A phenylalanine on a glycine-flanked stretch of loop marks this site on an outer membrane beta-barrel protein from Flavobacteriaceae. The binder is a helical miniprotein of 63 residues. Nothing here is measured: structures and binding effects alike are computational predictions.

Target: MKNITLLLIVILSSFYTISAQTATIIGVKGGLNLTFVNVSEANFGENTETEVGFYGGVYFDLNFGENFHLQPEVLYVSLNDFKFLNAPIYLKYSASEQFDILVGPSMNYFFDFFSNKFKVRADLGLNYNFSERLNTHIKYTIGFEEITPNGLFLGIGYRL

Starting binder: DDYRITPEELKALMEQMARDVAALEERVANAGGAEKARLSRELEYMKFKNKMMVMGFLEQLAQ

Predicted starting complex, target first:
Amino acid sequence: MKNITLLLIVILSSFYTISAQTATIIGVKGGLNLTFVNVSEANFGENTETEVGFYGGVYFDLNFGENFHLQPEVLYVSLNDFKFLNAPIYLKYSASEQFDILVGPSMNYFFDFFSNKFKVRADLGLNYNFSERLNTHIKYTIGFEEITPNGLFLGIGYRL
Amino acid sequence: DDYRITPEELKALMEQMARDVAALEERVANAGGAEKARLSRELEYMKFKNKMMVMGFLEQLAQ
Repeated sequence: MKNITLLLIVILSSFYTISAQTATIIGVKGGLNLTFVNVSEANFGENTETEVGFYGGVYFDLNFGENFHLQPEVLYVSLNDFKFLNAPIYLKYSASEQFDILVGPSMNYFFDFFSNKFKVRADLGLNYNFSERLNTHIKYTIGFEEITPNGLFLGIGYRL
Repeated sequence: DDYRITPEELKALMEQMARDVAALEERVANAGGAEKARLSRELEYMKFKNKMMVMGFLEQLAQ
């Protein structure tokens, strides 16, 4: 009886300690999206068409090292009738108290136009922290495949 | 998902897209004020949407 109770206390204390060391911050972000359609087909032309729209969503900031964070996001993007979800998982490096660098893959679900609706893009971004709660950011997302649009996100984030 | 475009159908669609753009360009040229601004935004999106549609059909043909 006493040995089992002590074991449970040690196990529960270990889980509690691990949970207390792993902080998760939730935030919201939104702003402008520019989507660039660049078709490399020689017979169709090389002109890039651009549309501007808005995005909004949530991010989760998981500190796992001194200046390193894992930051998954789920963003809804709307450019007129063109709509998609952008769901990245970033490695975030805090280069200073004000500046973060973000890099990682993103899953993108395009509701229309494409036979393959799920596309993976490579994202690179910068984040500037005005305070502990308010930030601004810019990120560029590039498709790996020729038949994938590229994009630019520019916006503001707020830590809840 | 049920619709499969052929290369000939895509070419015909792109030709129709060109005619639709030209028609809207003429409407923009003949409009003024707020109407011209509204039509100009429609024209820019039409061009973007046309290229998105073509991009999607080219993806389909590559499969």

Each round alters the baseline, the best binder so far. Changed residues are always the binder's and lie in helix 2 unless noted.

Round 1 is K49L/E59S. K49 rests on target F113, while E59 touches target F114 and I147, hydrogen-bonds to the S115 and N116 backbone, and forms a salt bridge with K119. Should we worry about these changes?

Prediction: Yes, binding worsens sharply, and no reliable pose emerges. Losing the salt bridge may contribute, but the two effects cannot be separated.

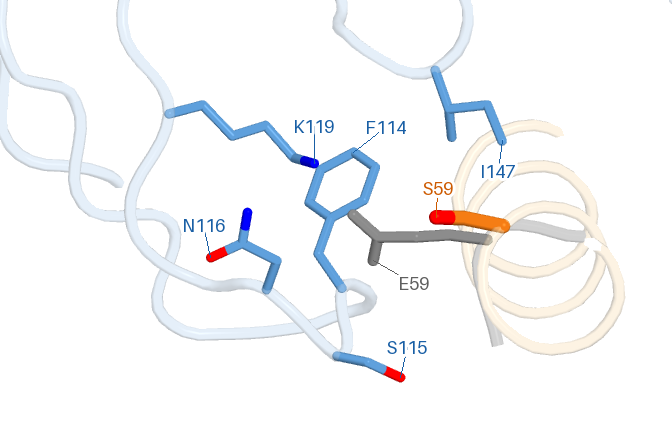
E59S laid onto the baseline pose near target F114 and K119, with the old side chain gray, the new one orange and target residues blue. Only one of the repeated predictions is pictured each time, with dashes for its possible hydrogen bonds; only those that persist from model to model count as bonds in the text.

Round 2 is F48K/E59N. F48 lies across target T35, V37, E49, T50, E51 and F82, and E59 pairs with target K119. Does this undermine what the baseline does well?

Prediction: Yes, severely, leaving the binder's position uncertain. Removing both a broad aromatic contact and a charge pair is a plausible cause.

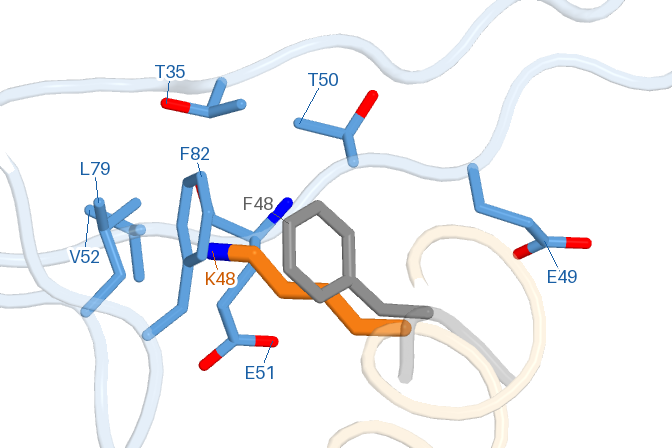
F48K laid onto the baseline pose near target T35, E49, E51 and F82.

Round 3 is K47L/F48R. K47 leans on target E49, next to the patch that F48 covers. Is this variant a stronger binder?

Prediction: No, it is far weaker, with no dependable pose. Arginine might seem suited to the target's glutamates, but it may replace the ring's packing poorly, and K47L could share the blame.

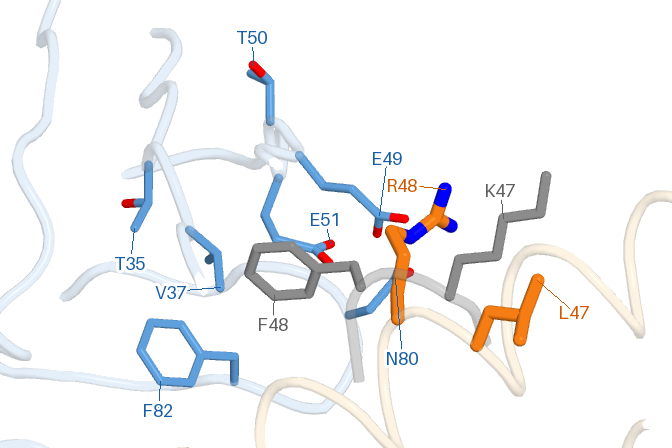
K47L/F48R beside target V37, E49 and E51.

Round 4 is F48Y/V54A. F48 covers its strand patch, and V54 touches the target's loop phenylalanine, F44. What do these changes do to affinity?

Prediction: They reduce it greatly. Y48 keeps only target E51, while A54 still touches target F44. The added hydroxyl may displace the ring, though the smaller alanine could also cost something.

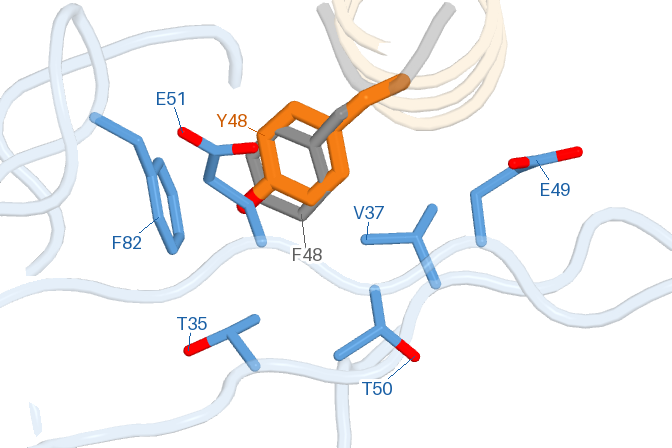
F48Y among target T35, V37, E51 and F82.

Round 5 is Y45R/E59D. Y45 touches target E51 and N80 and hydrogen-bonds to the D81 backbone, while E59 reaches target K119 and the nearby loop. Might this wreck binding?

Prediction: No, it should enhance it, and this becomes the baseline. R45 forms a salt bridge with target D81. D59 gives up the backbone bonds but keeps target F114, I147 and K119. Binder K51 also gains a salt bridge to target E49. Better charge pairing probably helps, though neither change can claim the credit alone.

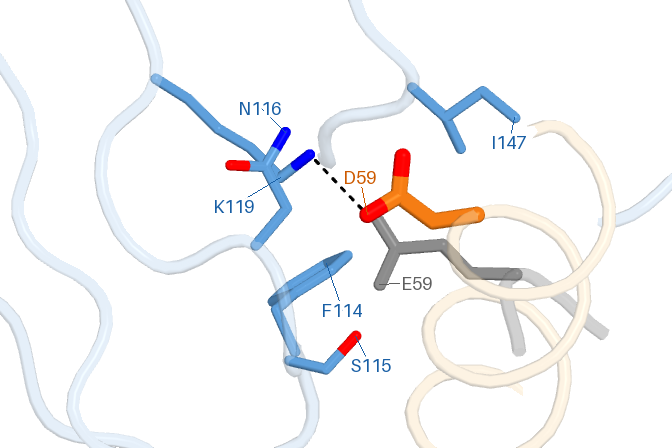
E59D near target F114, K119 and I147.

Round 6 is N50Q/K51R. N50 touches target F44. K51 lies against target V37, V39 and F44, bonds to the N47 backbone and pairs with E49. Does this undercut the baseline?

Prediction: Yes, it binds less well. Q50 keeps its contact, but R51 loses target V39, the backbone bond and the salt bridge. Arginine's broader tip may fit poorly here, although it is not tested alone.

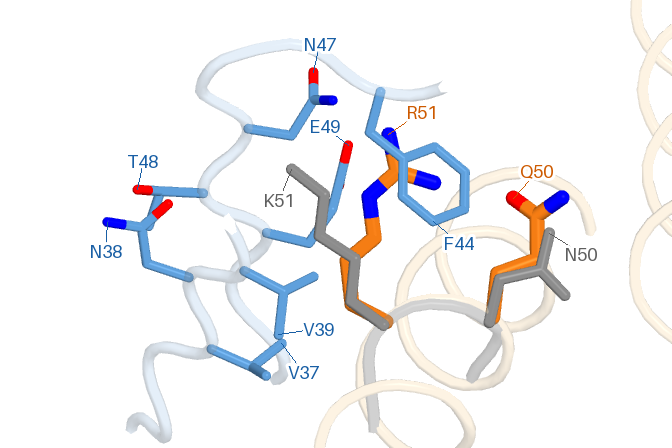
N50Q/K51R near target V37, V39, F44 and E49.

Round 7 is E44K. Binder E44 has no steady partner, though in the starting design it sits near the like-charged target E49. Does the variant bind more strongly?

Prediction: Yes, and E44K is carried forward. K44 hydrogen-bonds to the target T50 backbone. A18 and V21 of binder helix 1 now meet target F44, while binder K51 loses its salt bridge. A positive charge probably suits this acidic stretch better.

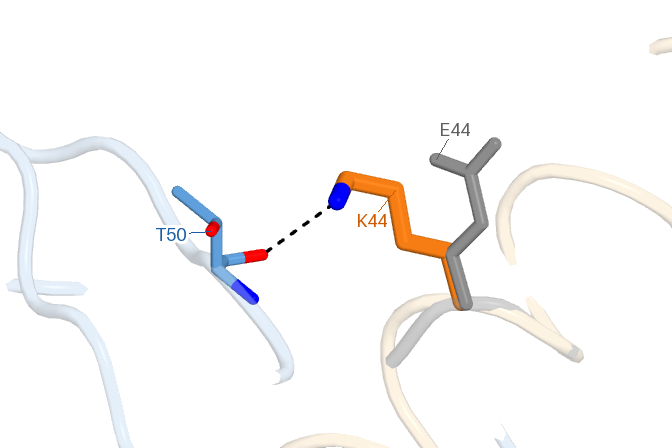
E44K beside target T50.

Round 8 is V54A by itself. In the current baseline, V54 sits against target V39. How does affinity respond?

Prediction: It falls. A54 touches target F44 instead, and binder A18 loses its contact with that ring. Valine's extra bulk seems to help seat the loop against both helices.

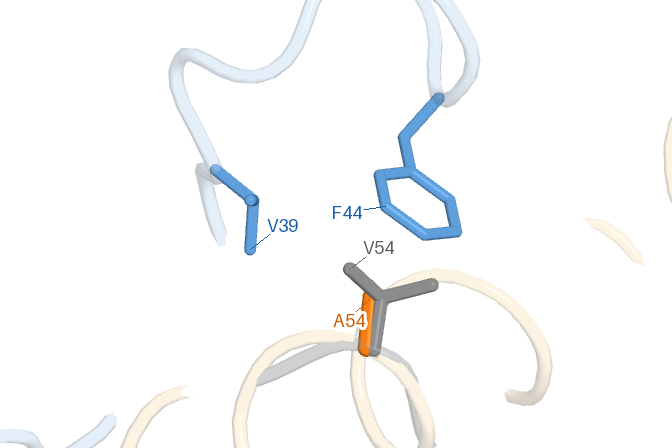
V54A near target V39 and F44.

Round 9 is K47N. K47 touches target G45 and E49. Is there cause for concern?

Prediction: No, binding seems about the same, and the baseline stays. N47 still touches target E49, suggesting that a positive charge is dispensable here.

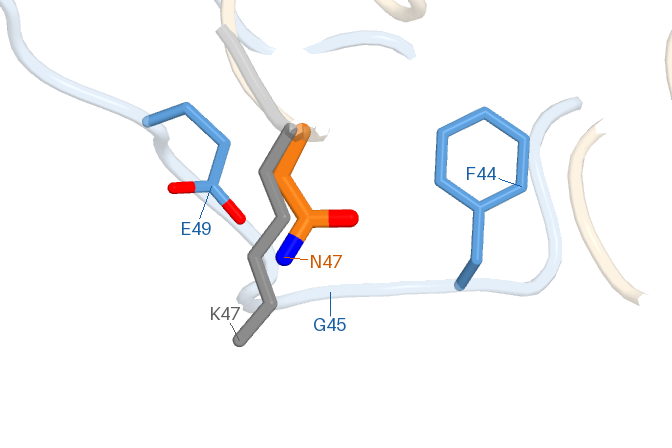
K47N near target F44, G45 and E49.

Round 10 is V54P, again replacing the valine that meets target V39. Does it weaken what the baseline has built?

Prediction: Yes, drastically, and no trustworthy pose remains. Proline lacks the backbone hydrogen that a helix needs, so it probably distorts the main binding helix.

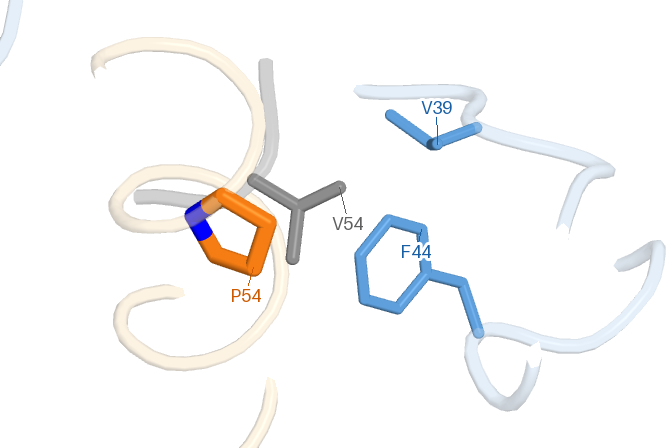
V54P near target V39 and F44.

Round 11 is N50D/G56S. N50 touches target F44, and G56 only grazes target F113 and F114. Is this a tighter binder?

Prediction: No, it binds about as well, so neither change is kept. D50 retains its contact, while S56 settles against both phenylalanines and hydrogen-bonds to the target F113 backbone. These added contacts do not explain the level result.

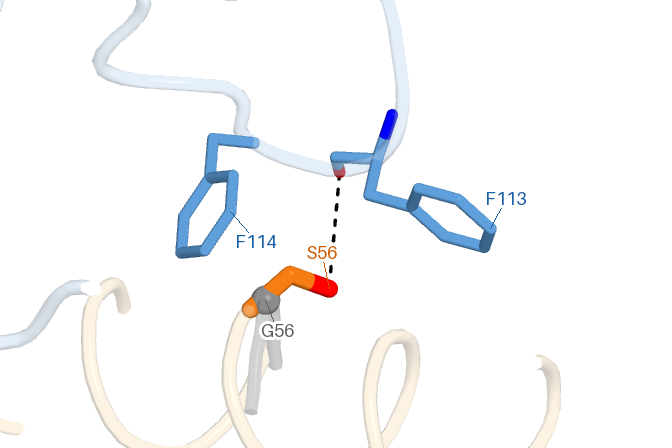
G56S beside target F113 and F114.

Round 12 is V21Y/M55I. V21, in helix 1, touches target F44. M55 reaches among target V37, V39, F114, I147, T148 and P149. What happens to affinity?

Prediction: It drops steeply. Y21 touches target F44 and G45, but I55 no longer reaches T148 or P149. The shorter, branched isoleucine may underfill the pocket, or the tyrosine may crowd the loop.

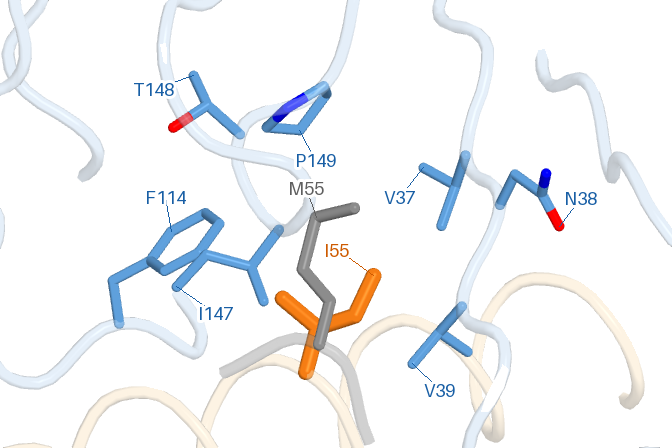
M55I among target V37, V39, F114 and I147 to P149.

Round 13 is L58F/Q60H. L58 rests on target E41, and Q60 just brushes target S115. Should we fear for binding?

Prediction: Yes, it worsens. F58 adds target V39 and H60 hydrogen-bonds to target S115, but binder M14, K47 and K51 each lose a contact with the loop around target F44. The larger ring may nudge that loop, though the cause is uncertain.

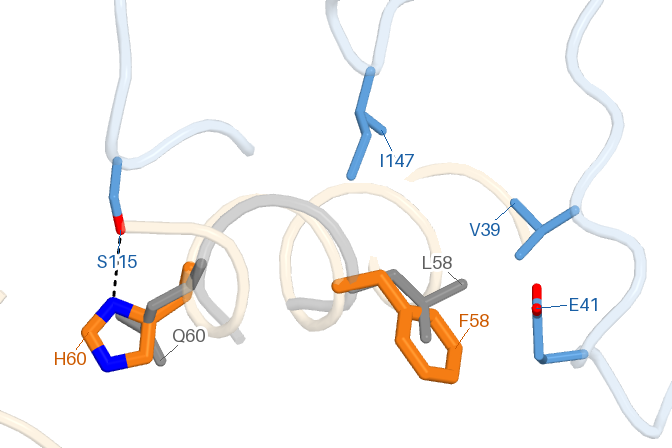
L58F/Q60H near target V39, E41 and S115.

Round 14 is F48L/L58N. F48 spans target T35, V37 and E49 to E51, and L58 touches target E41. Does this erode the baseline's hold?

Prediction: Yes, badly, with no convincing pose. Leucine may cover too little of the strand patch, and asparagine both removes a nonpolar contact and favors helices less.

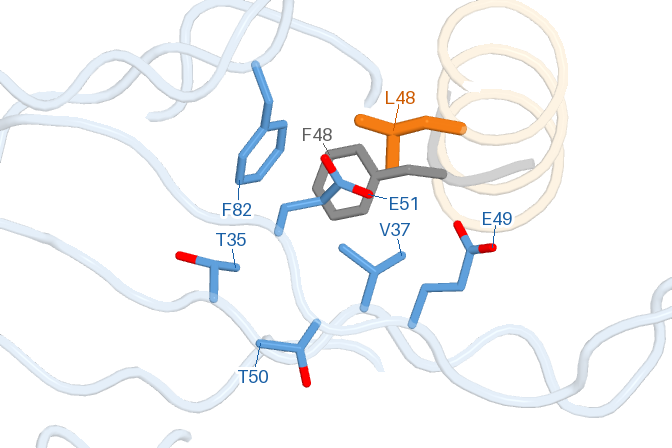
F48L among target T35, V37, E49 and E51.

Round 15 is K51Y. K51 runs along target V37, V39, F44 and E49 and hydrogen-bonds to the backbone of V39, F44 and E46. Is the variant stronger?

Prediction: No, it is weaker. Y51 keeps the packing and adds target T48, but only the bond to E46 survives. Lysine's ammonium group can serve several backbone carbonyls at once, which probably explains why neither tyrosine nor arginine matches it.

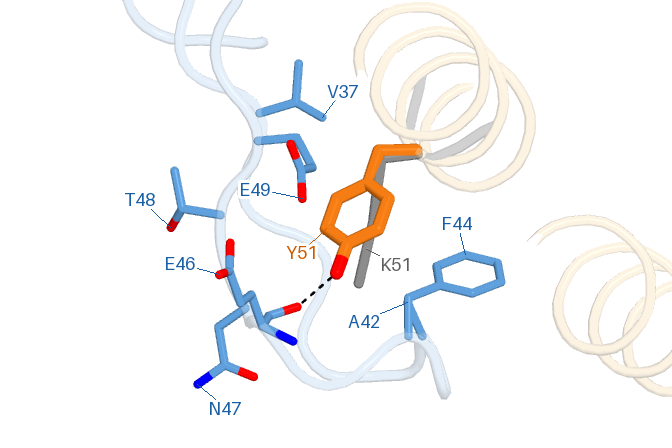
K51Y near target V37, F44, E46 and E49.

Round 16 is V21W/F48K. V21 meets target F44 from helix 1, and F48 lies on the target's strands. Where does this leave affinity?

Prediction: Much lower, with no settled pose. Losing the phenylalanine is a likely factor, though tryptophan may also crowd the loop.

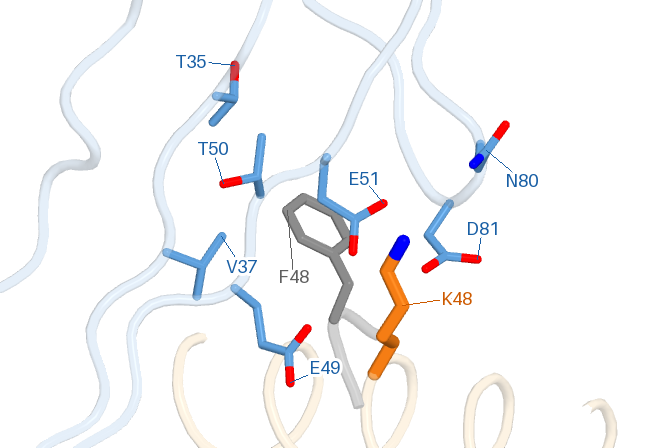
F48K near target T35, V37, E49 and E51.

The best design overall is that of round 7, carrying E44K/Y45R/E59D. It is predicted to bind far better than the start, with a confidently modelled interface.

Final binder: DDYRITPEELKALMEQMARDVAALEERVANAGGAEKARLSRELKRMKFKNKMMVMGFLDQLAQ

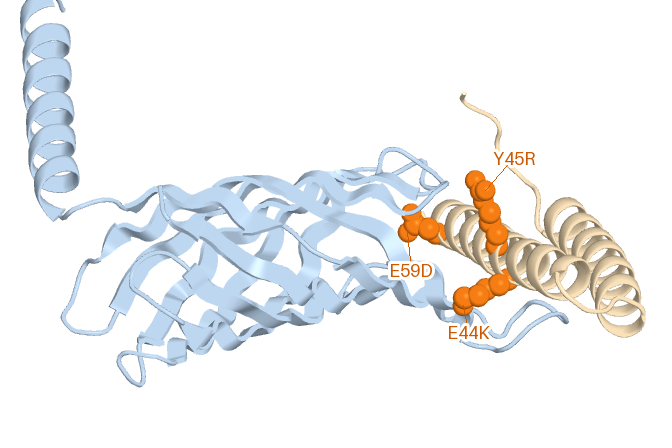
The final complex, with the target pale blue, the binder pale orange and the changed side chains as orange spheres.

The predictions favor a helix with a nonpolar center and well-placed charges at its edges. Binder F48 covers the target's strands around V37. Every variant replacing it fares far worse, although each carries a second change. Binder M52 and M55 fill the hydrophobic surface around target V37 and F114, and V54 meets target V39. Binder M17, A18 and V21 gather around target F44, whose loop prefers lysine at binder position 51 for its backbone bonds.

At the edges, the favored residues are lysine at binder position 44 near the acidic strand, arginine at 45 facing target D81, and aspartate at 59 facing target K119, the last two tested together. Binder position 47 tolerates asparagine, and D50 with S56 is also accepted. The predictions argue against proline or alanine at 54 and, less conclusively, against large rings at 21 or 58, a shorter side chain at 55, or losing the acid at 59.